Side-chain replacements in a minibinder against a cytotoxin from Candidatus Aminicenantes

The starting design was a 93-residue minibinder that lay with its first strand alongside a strand of the target, a cytotoxin (possibly a single domain of it) from unclassified Candidatus Aminicenantes. All structures and binding outcomes described here were computed predictions, and none was measured experimentally.

Target sequence: MRSKEPLKLTLTERFKKSALELGPEERAKLKKQIGLLAADPRHPSLRVKKIKGTGSIFEARVDRDIRFTFEFGGRYEIILRVVGPHDPTLKKP

Starting design: MTEDEAVEELKRAVEARGYKVDEDDIRTSLIRVKKGGDYLVVSISLPVEREGKKYRISIELRLSAGELSTSEVSLEIRRVLEDLEAGKYKEEQ

Folding the sequences together gives this model.
């Protein structure tokens, strides 16, 4: 059986700090969405979209009010950058 | 020791050598390694800069029972600093 290299999730300190500012409900939703991202970045609930003007940074949806940003660190790596309310998060992705 | 404590020790060690650390872009990931056994590795990666030259260095530490060995952390920090000072890391843009 041929093994496939698993997707690597890499967390920045900025992401960890911003995630700690979320309430428990929002953190649970974030964890679910990260799981979906790891399994399939095209999952429709994620609403993945490249952020205009950044070249390499993408946004994804946690819920109505909360977004997170990430970039690809290669074919099999996702680097989580920040999470928080829509407008401030997308202003400093 | 914890992952956070290891991050802080590596950060302090490079700062003692005159490097600046972009703290927000310190990265951690958990990697499952199957070669040579089936075990977990914590990867800690720091973006460092000294005299206008930027590098991304990393240490890899075996996770046992949810903890990192203090002696292994010390050894990996010494190794990565020796490698960095010996010019073994490729300069980033």
């Amino acid at each position: 059986m041929r093994s496939k290299e698993p997707l690597k999730l890499t967390l920045t300190e900025r992401f960890k700090k911003s995630a700690l500012e979320l309430g428990p409900e929002e953190r649970a939703k974030l964890k679910k969405q990260i799981g979906l991202l790891a399994a399939d970045p095209r999952h429709p609930s994620l609403r993945v979209k490249k952020i205009k003007g950044t070249g390499s940074i993408f946004e994804a949806r946690v819920d109505r009010d909360i977004r997170f940003t990430f970039e690809f660190g290669g074919r099999y790596e996702i680097i989580l950058r920040v999470v928080g309310p829509h407008d401030p998060t997308l202003k400093k992705p | 020791m914890t992952e956070d404590e290891a991050v802080e020790e590596l950060k302090r060690a490079v700062e003692a050598r005159g490097y600046k650390v972009d703290e927000d872009d310190i990265r951690t990931s958990l990697i499952r390694v199957k070669k040579g056994g089936d075990y977990l590795v914590v990867s800690i990666s720091l973006p460092v800069e000294r005299e206008g030259k930027k590098y991304r260095i990393s240490i890899e530490l075996r996770l046992s029972a949810g903890e990192l060995s203090t002696s292994e952390v010390s050894l990996e920090i010494r190794r990565v600093l020796e490698d960095l000072e010996a010019g073994k890391y490729k300069e980033e843009q």

Backbone hydrogen bonds joined binder Thr28 to target Leu11, Ile26 to Glu13, and Asp24 to Glu13 and Arg14. Binder Arg27 rested on target Thr10 and Ile79, and Ser29 on Lys8. Target Lys16 formed a hydrogen bond with Thr28 and a salt bridge with Glu3, while binder Asp4 sat near the like-charged target Glu13.

Each step modified the best design so far, the incumbent, and was compared with it. Replaced residues always belong to the binder, and the partners they touch to the target.

Step 1 changed Ile31 to Leu, Ile57 to Val and Glu67 to Lys. Loop residue Ile31 had grazed Lys8, and the others had no lasting target contact. The variant came out ahead in the prediction and became the incumbent. Leu31 settled against Pro6, a plausible nonpolar gain, although the three replacements were not separated.

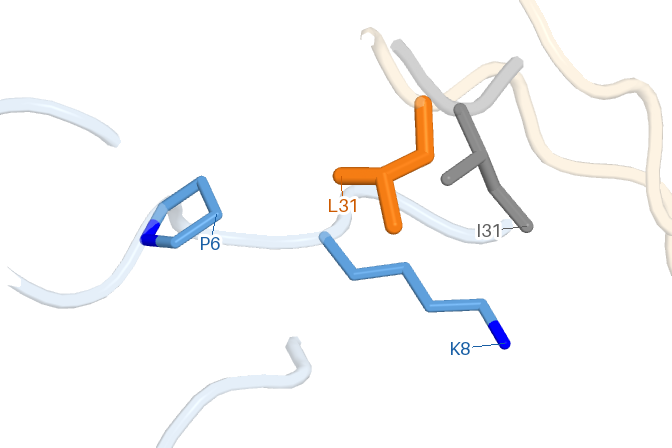
Ile31 to Leu near target Pro6 and Lys8, with the old side chain gray, the new one orange and target residues blue. These views use one predicted model apiece and draw its polar contacts as dashes; some don't hold up in repeat predictions, and the text doesn't count them.

Step 2 changed Asp4 to Glu, Ile26 to Val and Ser29 to Asn. Asp4, in the first helix, had brushed Lys16, Ile26 had lain against Glu13, and Ser29 against Lys8 and Thr10. The modelled interaction got much weaker, and the incumbent was kept. No reliable placement emerged to reveal a cause.

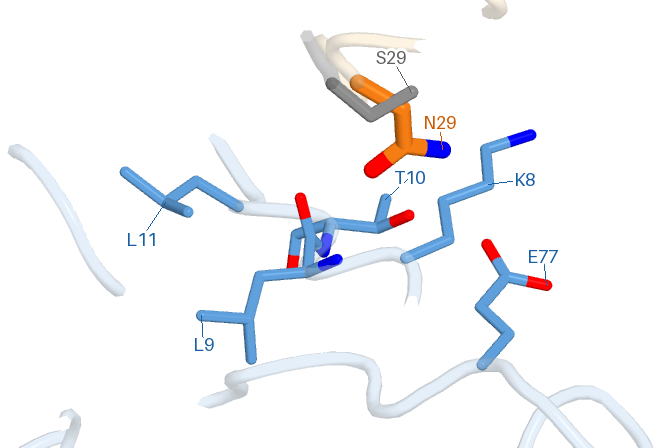
Ser29 to Asn, overlaid on the earlier pose, near target Lys8 and Thr10.

Step 3 changed Ser58 to Pro in the third strand, where the serine had no regular partner on the target. This was predicted to improve binding and was carried forward. The proline also stayed clear of the target, so any benefit was presumably indirect, perhaps through restriction of the binder's backbone.

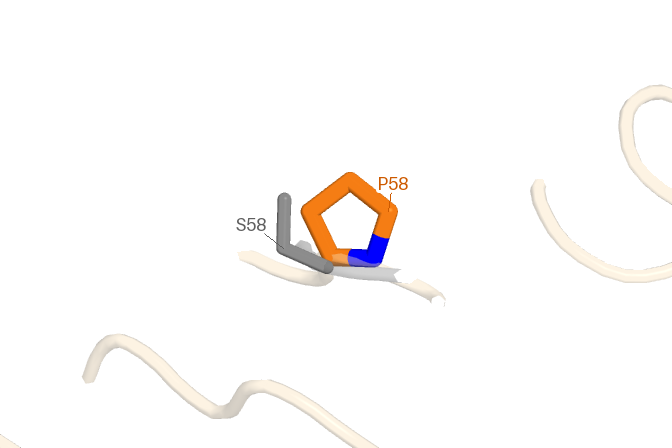
Ser58 to Pro, with no target residue near enough to draw.

Step 4 changed Glu3 to Leu, Leu31 to Pro and Ser74 to Glu. Glu3 had paired with Lys16, Leu31 now leaned on Lys8, and Ser74, in the second helix, had no persistent contact. The modelled interaction got stronger, making this the incumbent. None of the new side chains held on to the target, but Leu30 gained a backbone hydrogen bond and packing with Leu9, and Arg27 reached Thr12. Packing of Asp24 on Arg14 and Ser29 on Thr10 lapsed. Proline may have shaped the loop to extend the strand pairing, though its role was not isolated. The Glu3 salt bridge was evidently dispensable.

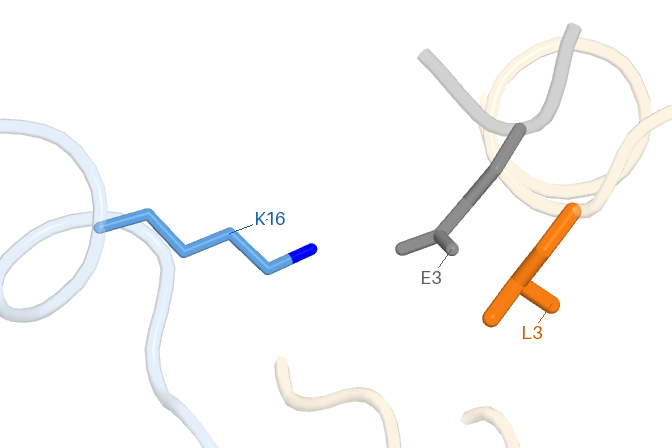
Glu3 to Leu beside target Lys16.

Step 5 changed Asp25 to Gln, Ile26 to Thr and Leu30 to Val, all in loops flanking the first strand. Asp25 had skimmed Thr12, Ile26 had contacted Glu13, and Leu30 had covered Leu9 and Leu11. The set was predicted to be very harmful and was dropped. Its position on the target was uncertain, though reduced nonpolar cover at 26 and 30 may have contributed.

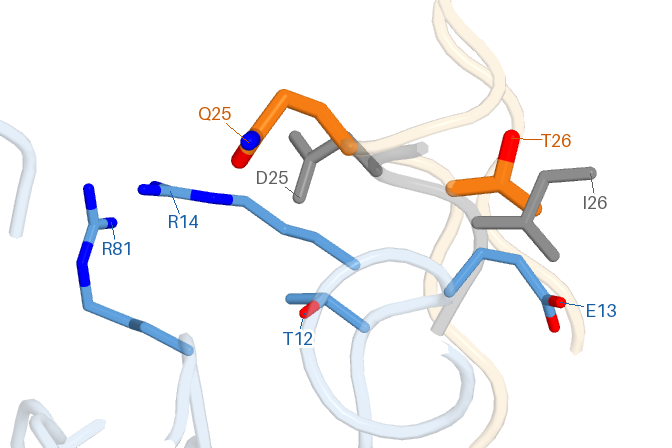
Ile26 to Thr and Asp25 to Gln near target Thr12, Glu13 and Arg14.

Step 6 changed Asp24 to Tyr, Ile26 to Leu and Leu30 to Phe. All three had bonded to the target's backbone, and Asp24 by now had a salt bridge to Lys17. The variant fell far behind in the prediction and was discarded. The binder took a different pose, with Tyr24 against Leu37, Pro41, Val48, Phe58, Phe70 and Phe72, Phe30 near Leu7 and Tyr76, and Leu26 disengaged. The aromatic contacts apparently did not make up for the original pairing.

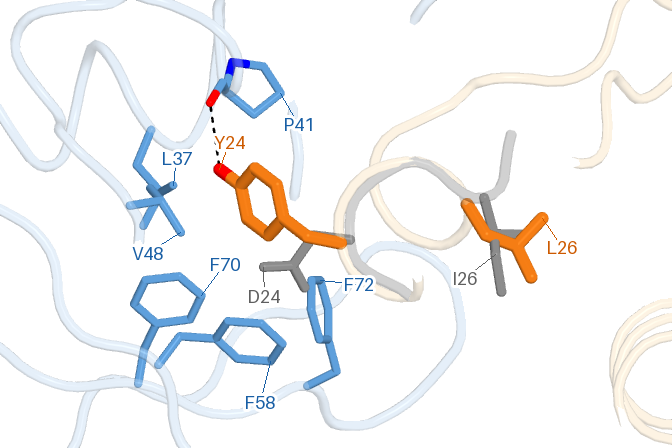
Asp24 to Tyr and Ile26 to Leu, with the old binder overlaid on the new pose, near target Leu37, Pro41, Phe58 and Phe70.

Step 7 changed Asp24 to Glu, Arg32 to Leu and Lys35 to Trp. Asp24 had paired with Lys17, and in the loop after the strand Arg32 had rested on the like-charged Lys8 while Lys35 paired with Glu5. These replacements were predicted to impair binding severely and were not kept. Glu24 retained the backbone bonds, and Leu32 gained one to Leu7, but the salt bridges to Lys17 and Glu5 vanished. Arg27 also left Thr12 and Ile79, and Leu30 stopped packing on Leu9. These losses seemed to outweigh the gains, which included an Asp4 salt bridge to Lys16.

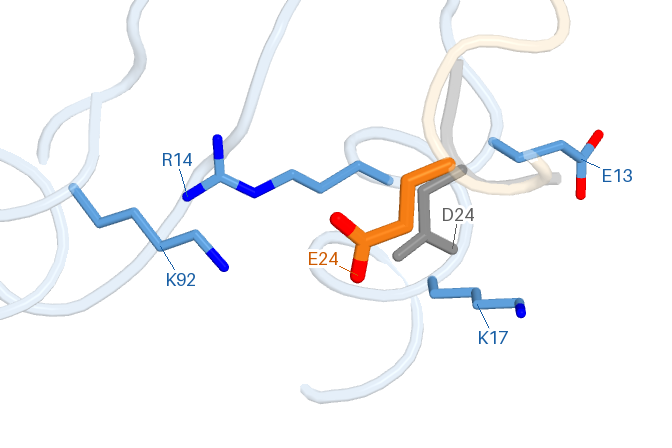
Asp24 to Glu near target Glu13, Arg14 and Lys17.

Step 8 changed Asp24 to Trp, Ile26 to Tyr and Thr28 to Tyr. The original residues had bonded to the backbone of Leu11, Glu13 and Arg14, with side-chain links to Lys16 and Lys17. The modelled interaction weakened sharply, leaving the incumbent in place. The binding mode was unresolved, but large rings could have crowded the closely paired backbones.

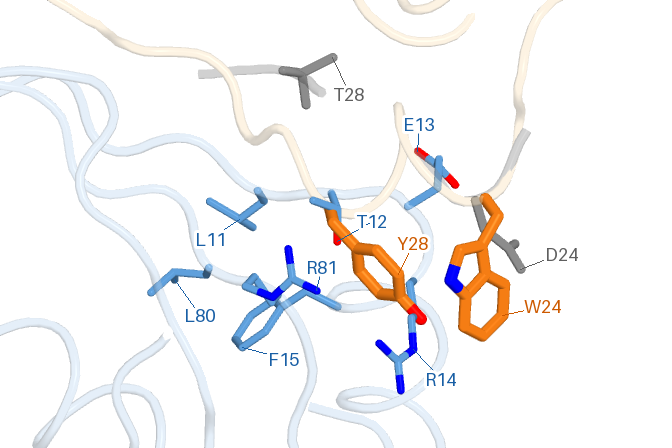
Thr28 to Tyr and Asp24 to Trp, overlaid on the earlier pose, near target Leu11, Glu13 and Arg14.

Step 9 changed Arg27 to Ile. The arginine had stretched from the first strand across Thr10, Thr12 and Ile79. This single replacement was predicted to be very harmful and was rejected. No dependable complex was obtained. Although isoleucine generally suits strands, it lacks both the reach and the charged tip of arginine, and either might have mattered.

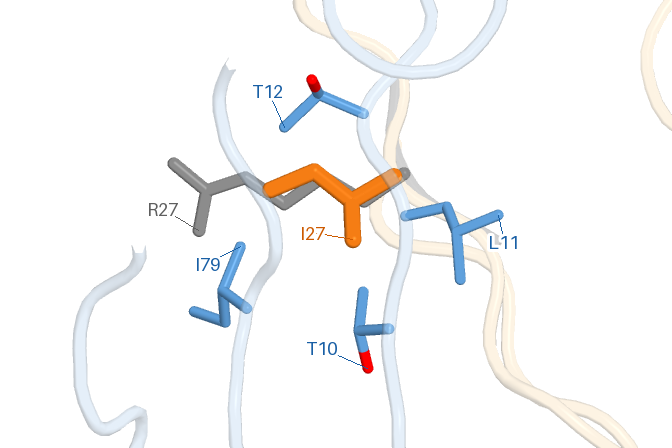
Arg27 to Ile, overlaid on the earlier pose, near target Thr10, Thr12 and Ile79.

Step 10 changed Asp24 to Gln, Ile26 to Val and Arg32 to Lys, at positions facing Lys17, Glu13 and Lys8 respectively. The variant came out far behind in the prediction and was set aside. It could not be placed with confidence. Neutral glutamine cannot form a salt bridge with Lys17, which offered one possible explanation.

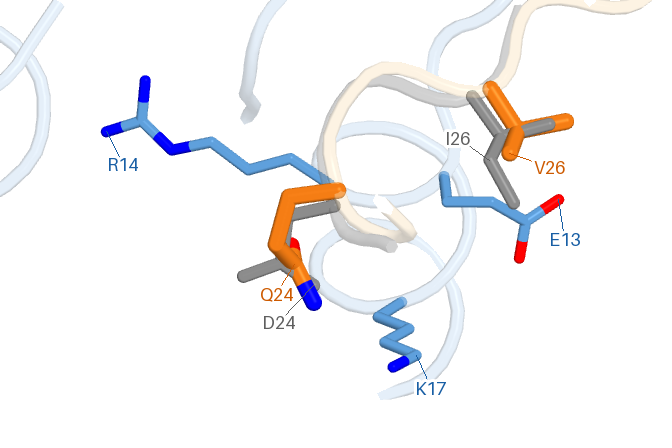
Asp24 to Gln and Ile26 to Val near target Glu13, Arg14 and Lys17.

Step 11 changed Asp24 to Pro, Ser29 to Ala and Arg32 to Phe. Asp24 had bonded to Glu13, Arg14 and Lys17, and the other two had touched Lys8. The combination was predicted to impair binding greatly and was not retained. The pose was indeterminate, but proline lacks both a negative charge and a backbone amide hydrogen, making it a plausible liability.

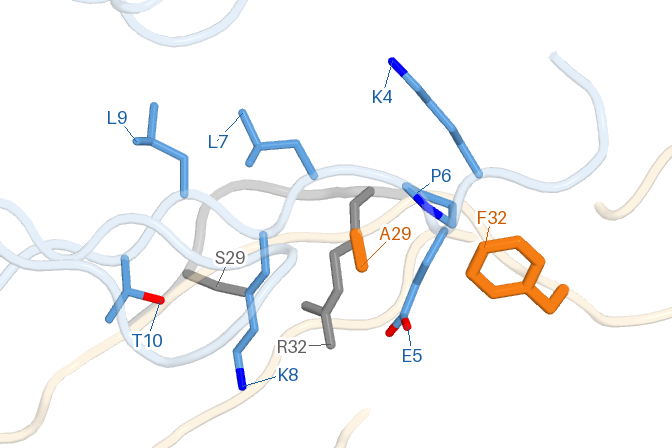
Arg32 to Phe and Ser29 to Ala, overlaid on the earlier pose, near target Pro6, Lys8 and Thr10.

Step 12 changed Arg27 to His, Ser29 to Val and Lys35 to Val. Arg27 had spanned Thr10, Thr12 and Ile79, Ser29 had met Lys8, and Lys35 had paired with Glu5. The modelled interaction became far weaker, and the incumbent stood. No trustworthy arrangement was found, and losing Arg27 may have been enough, given step 9.

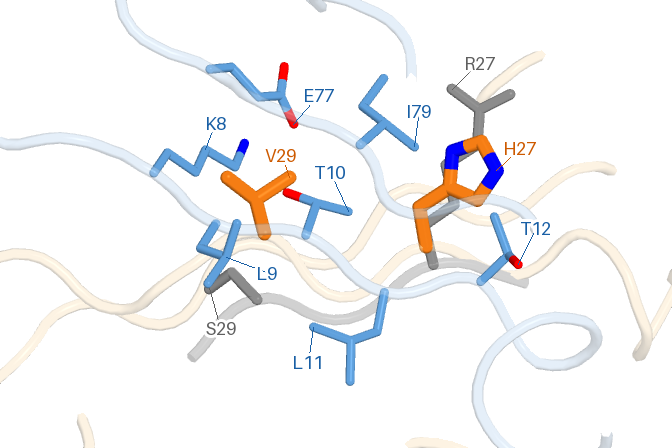
Arg27 to His and Ser29 to Val, overlaid on the earlier pose, near target Lys8, Thr10 and Ile79.

Step 13 changed Asp4 to Phe, Ser29 to Gly and Arg32 to Glu. Asp4 had lightly touched Lys16, and the others had adjoined Lys8. The set was predicted to be strongly harmful and was dropped. Glutamate might have complemented Lys8, while glycine might have loosened the strand, but without a settled pose neither effect could be established.

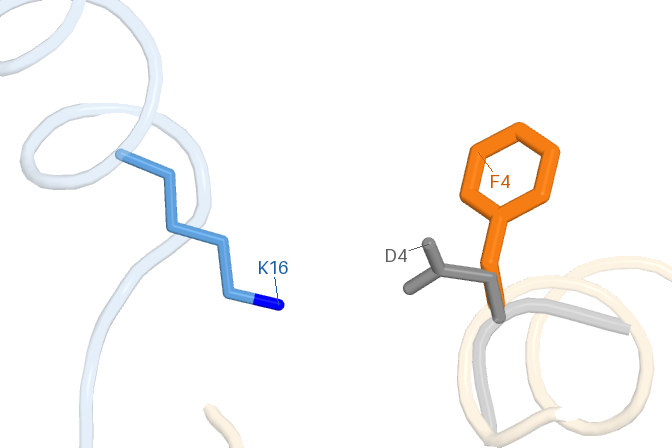
Asp4 to Phe, overlaid on the earlier pose, beside target Lys16.

Step 14 changed Ile26 to Val, Arg32 to Ile and Ala86 to Ser. Ile26 had lain on Glu13 and Arg32 on Lys8, while Ala86, in the second helix, had no sustained contact. The combination was predicted to be harmless but offered no clear gain, so the incumbent remained. Val26 kept the backbone bond but lost its packing, Ile32 met Pro6 and Lys8, and binder Ser43 gained a hydrogen bond to Lys8. Gains and losses may have balanced, and Val26 alone became a less likely cause of the setbacks in steps 2 and 10.

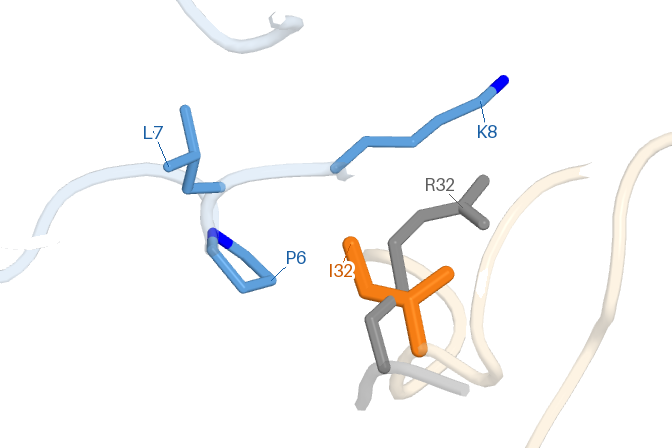
Arg32 to Ile near target Pro6, Leu7 and Lys8.

Step 15 changed Asp4 to Asn, Asp25 to Val and Thr28 to Val. The aspartates had only grazed Lys16 and Thr12 respectively, whereas Thr28 had bonded to Leu11 and Lys16. The variant finished far behind in the prediction and was discarded. Its placement was unreliable. Valine resembles threonine without the hydroxyl, and losing that group and two negative charges may have suited this basic patch poorly.

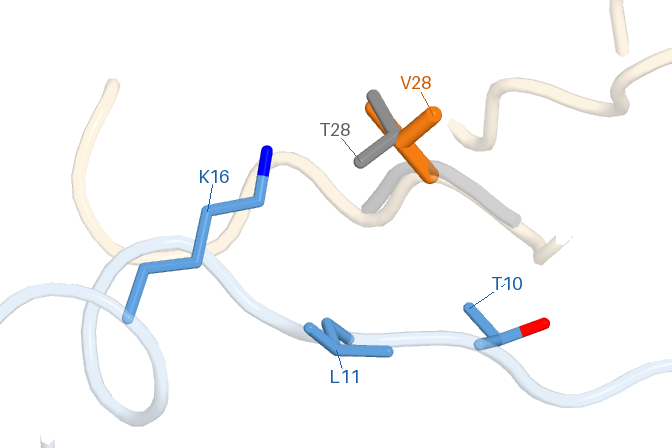
Thr28 to Val, overlaid on the earlier pose, near target Thr10, Leu11 and Lys16.

Step 16 changed Arg27 to Met, Leu30 to Ile and Val33 to Met. Arg27 had covered Thr10, Thr12 and Ile79, Leu30 had covered Leu9 and Leu11, and loop residue Val33 had brushed Pro6. The modelled interaction got much weaker, and the variant was not adopted. Both methionines reproduced the old contacts, while Ile30 kept Leu9 but lost Leu11. That loss or the missing charge at 27 might have contributed, but the contacts hardly explained so large a decline.

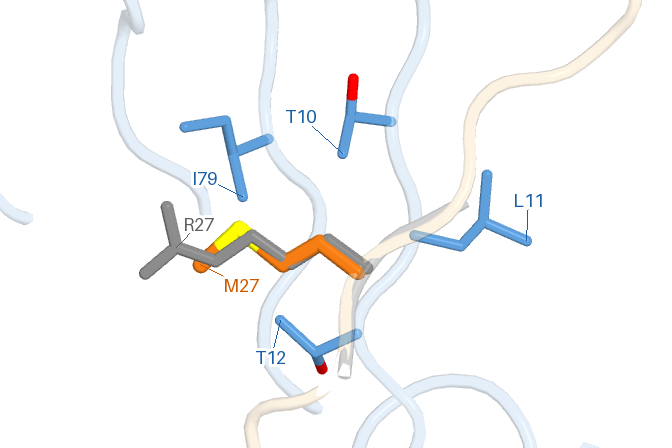
Arg27 to Met near target Thr10, Thr12 and Ile79.

Step 17 changed Thr28 to Leu, in the strand position that had bonded to Leu11 and Lys16. This was predicted to impair binding and was rejected. Leu28 preserved the backbone bond to Leu11 but lost the hydrogen bond to Lys16, which paired with binder Asp4 instead. Together with the tyrosine and valine variants, this suggested a preference for a small side chain with its hydroxyl near the backbone.

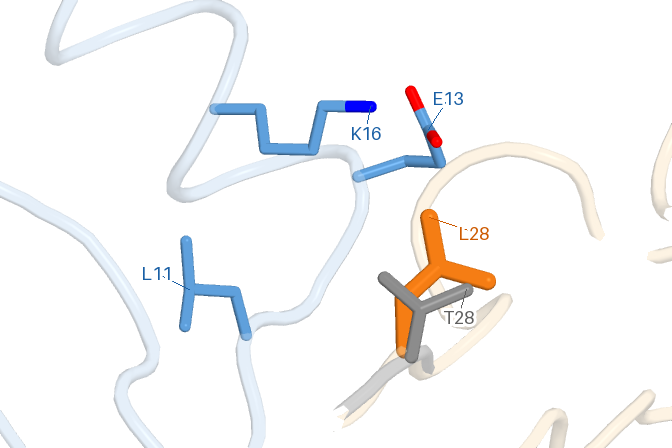
Thr28 to Leu near target Leu11, Glu13 and Lys16.

The best design was that of step 4, which came out far ahead of the start in the prediction and had a confidently modelled interface. It carried Glu3 to Leu, Ile31 to Pro, Ile57 to Val, Ser58 to Pro, Glu67 to Lys and Ser74 to Glu, none of which left a side chain in steady contact with the target.

Final design: MTLDEAVEELKRAVEARGYKVDEDDIRTSLPRVKKGGDYLVVSISLPVEREGKKYRVPIELRLSAGKLSTSEVELEIRRVLEDLEAGKYKEEQ

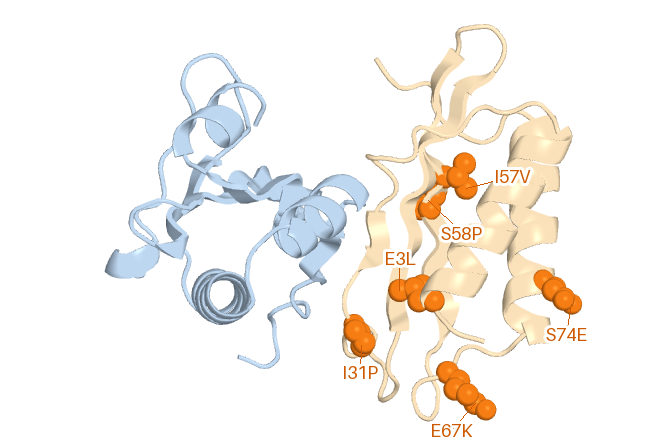
The final complex, with the target pale blue, the binder pale orange and side chains differing from the start as orange spheres.

Overall, the predictions favored backbone pairing along target Leu9 to Arg14 through binder positions 24, 26, 28 and 30. Single replacements supported arginine at 27, lying across Thr10, Thr12 and Ile79, and threonine at 28, bonding to Lys16. Combined replacements suggested, less firmly, aspartate at 24 for Lys17, serine at 29 beside Lys8, leucine at 30 over Leu9 and Leu11, and lysine at 35 for Glu5. Positions 26 and 32 accepted valine and isoleucine together. The predictions disfavored aromatic bulk along the paired segment, substitutes for Arg27 or Thr28, and sets that gave up the salt bridges at either end.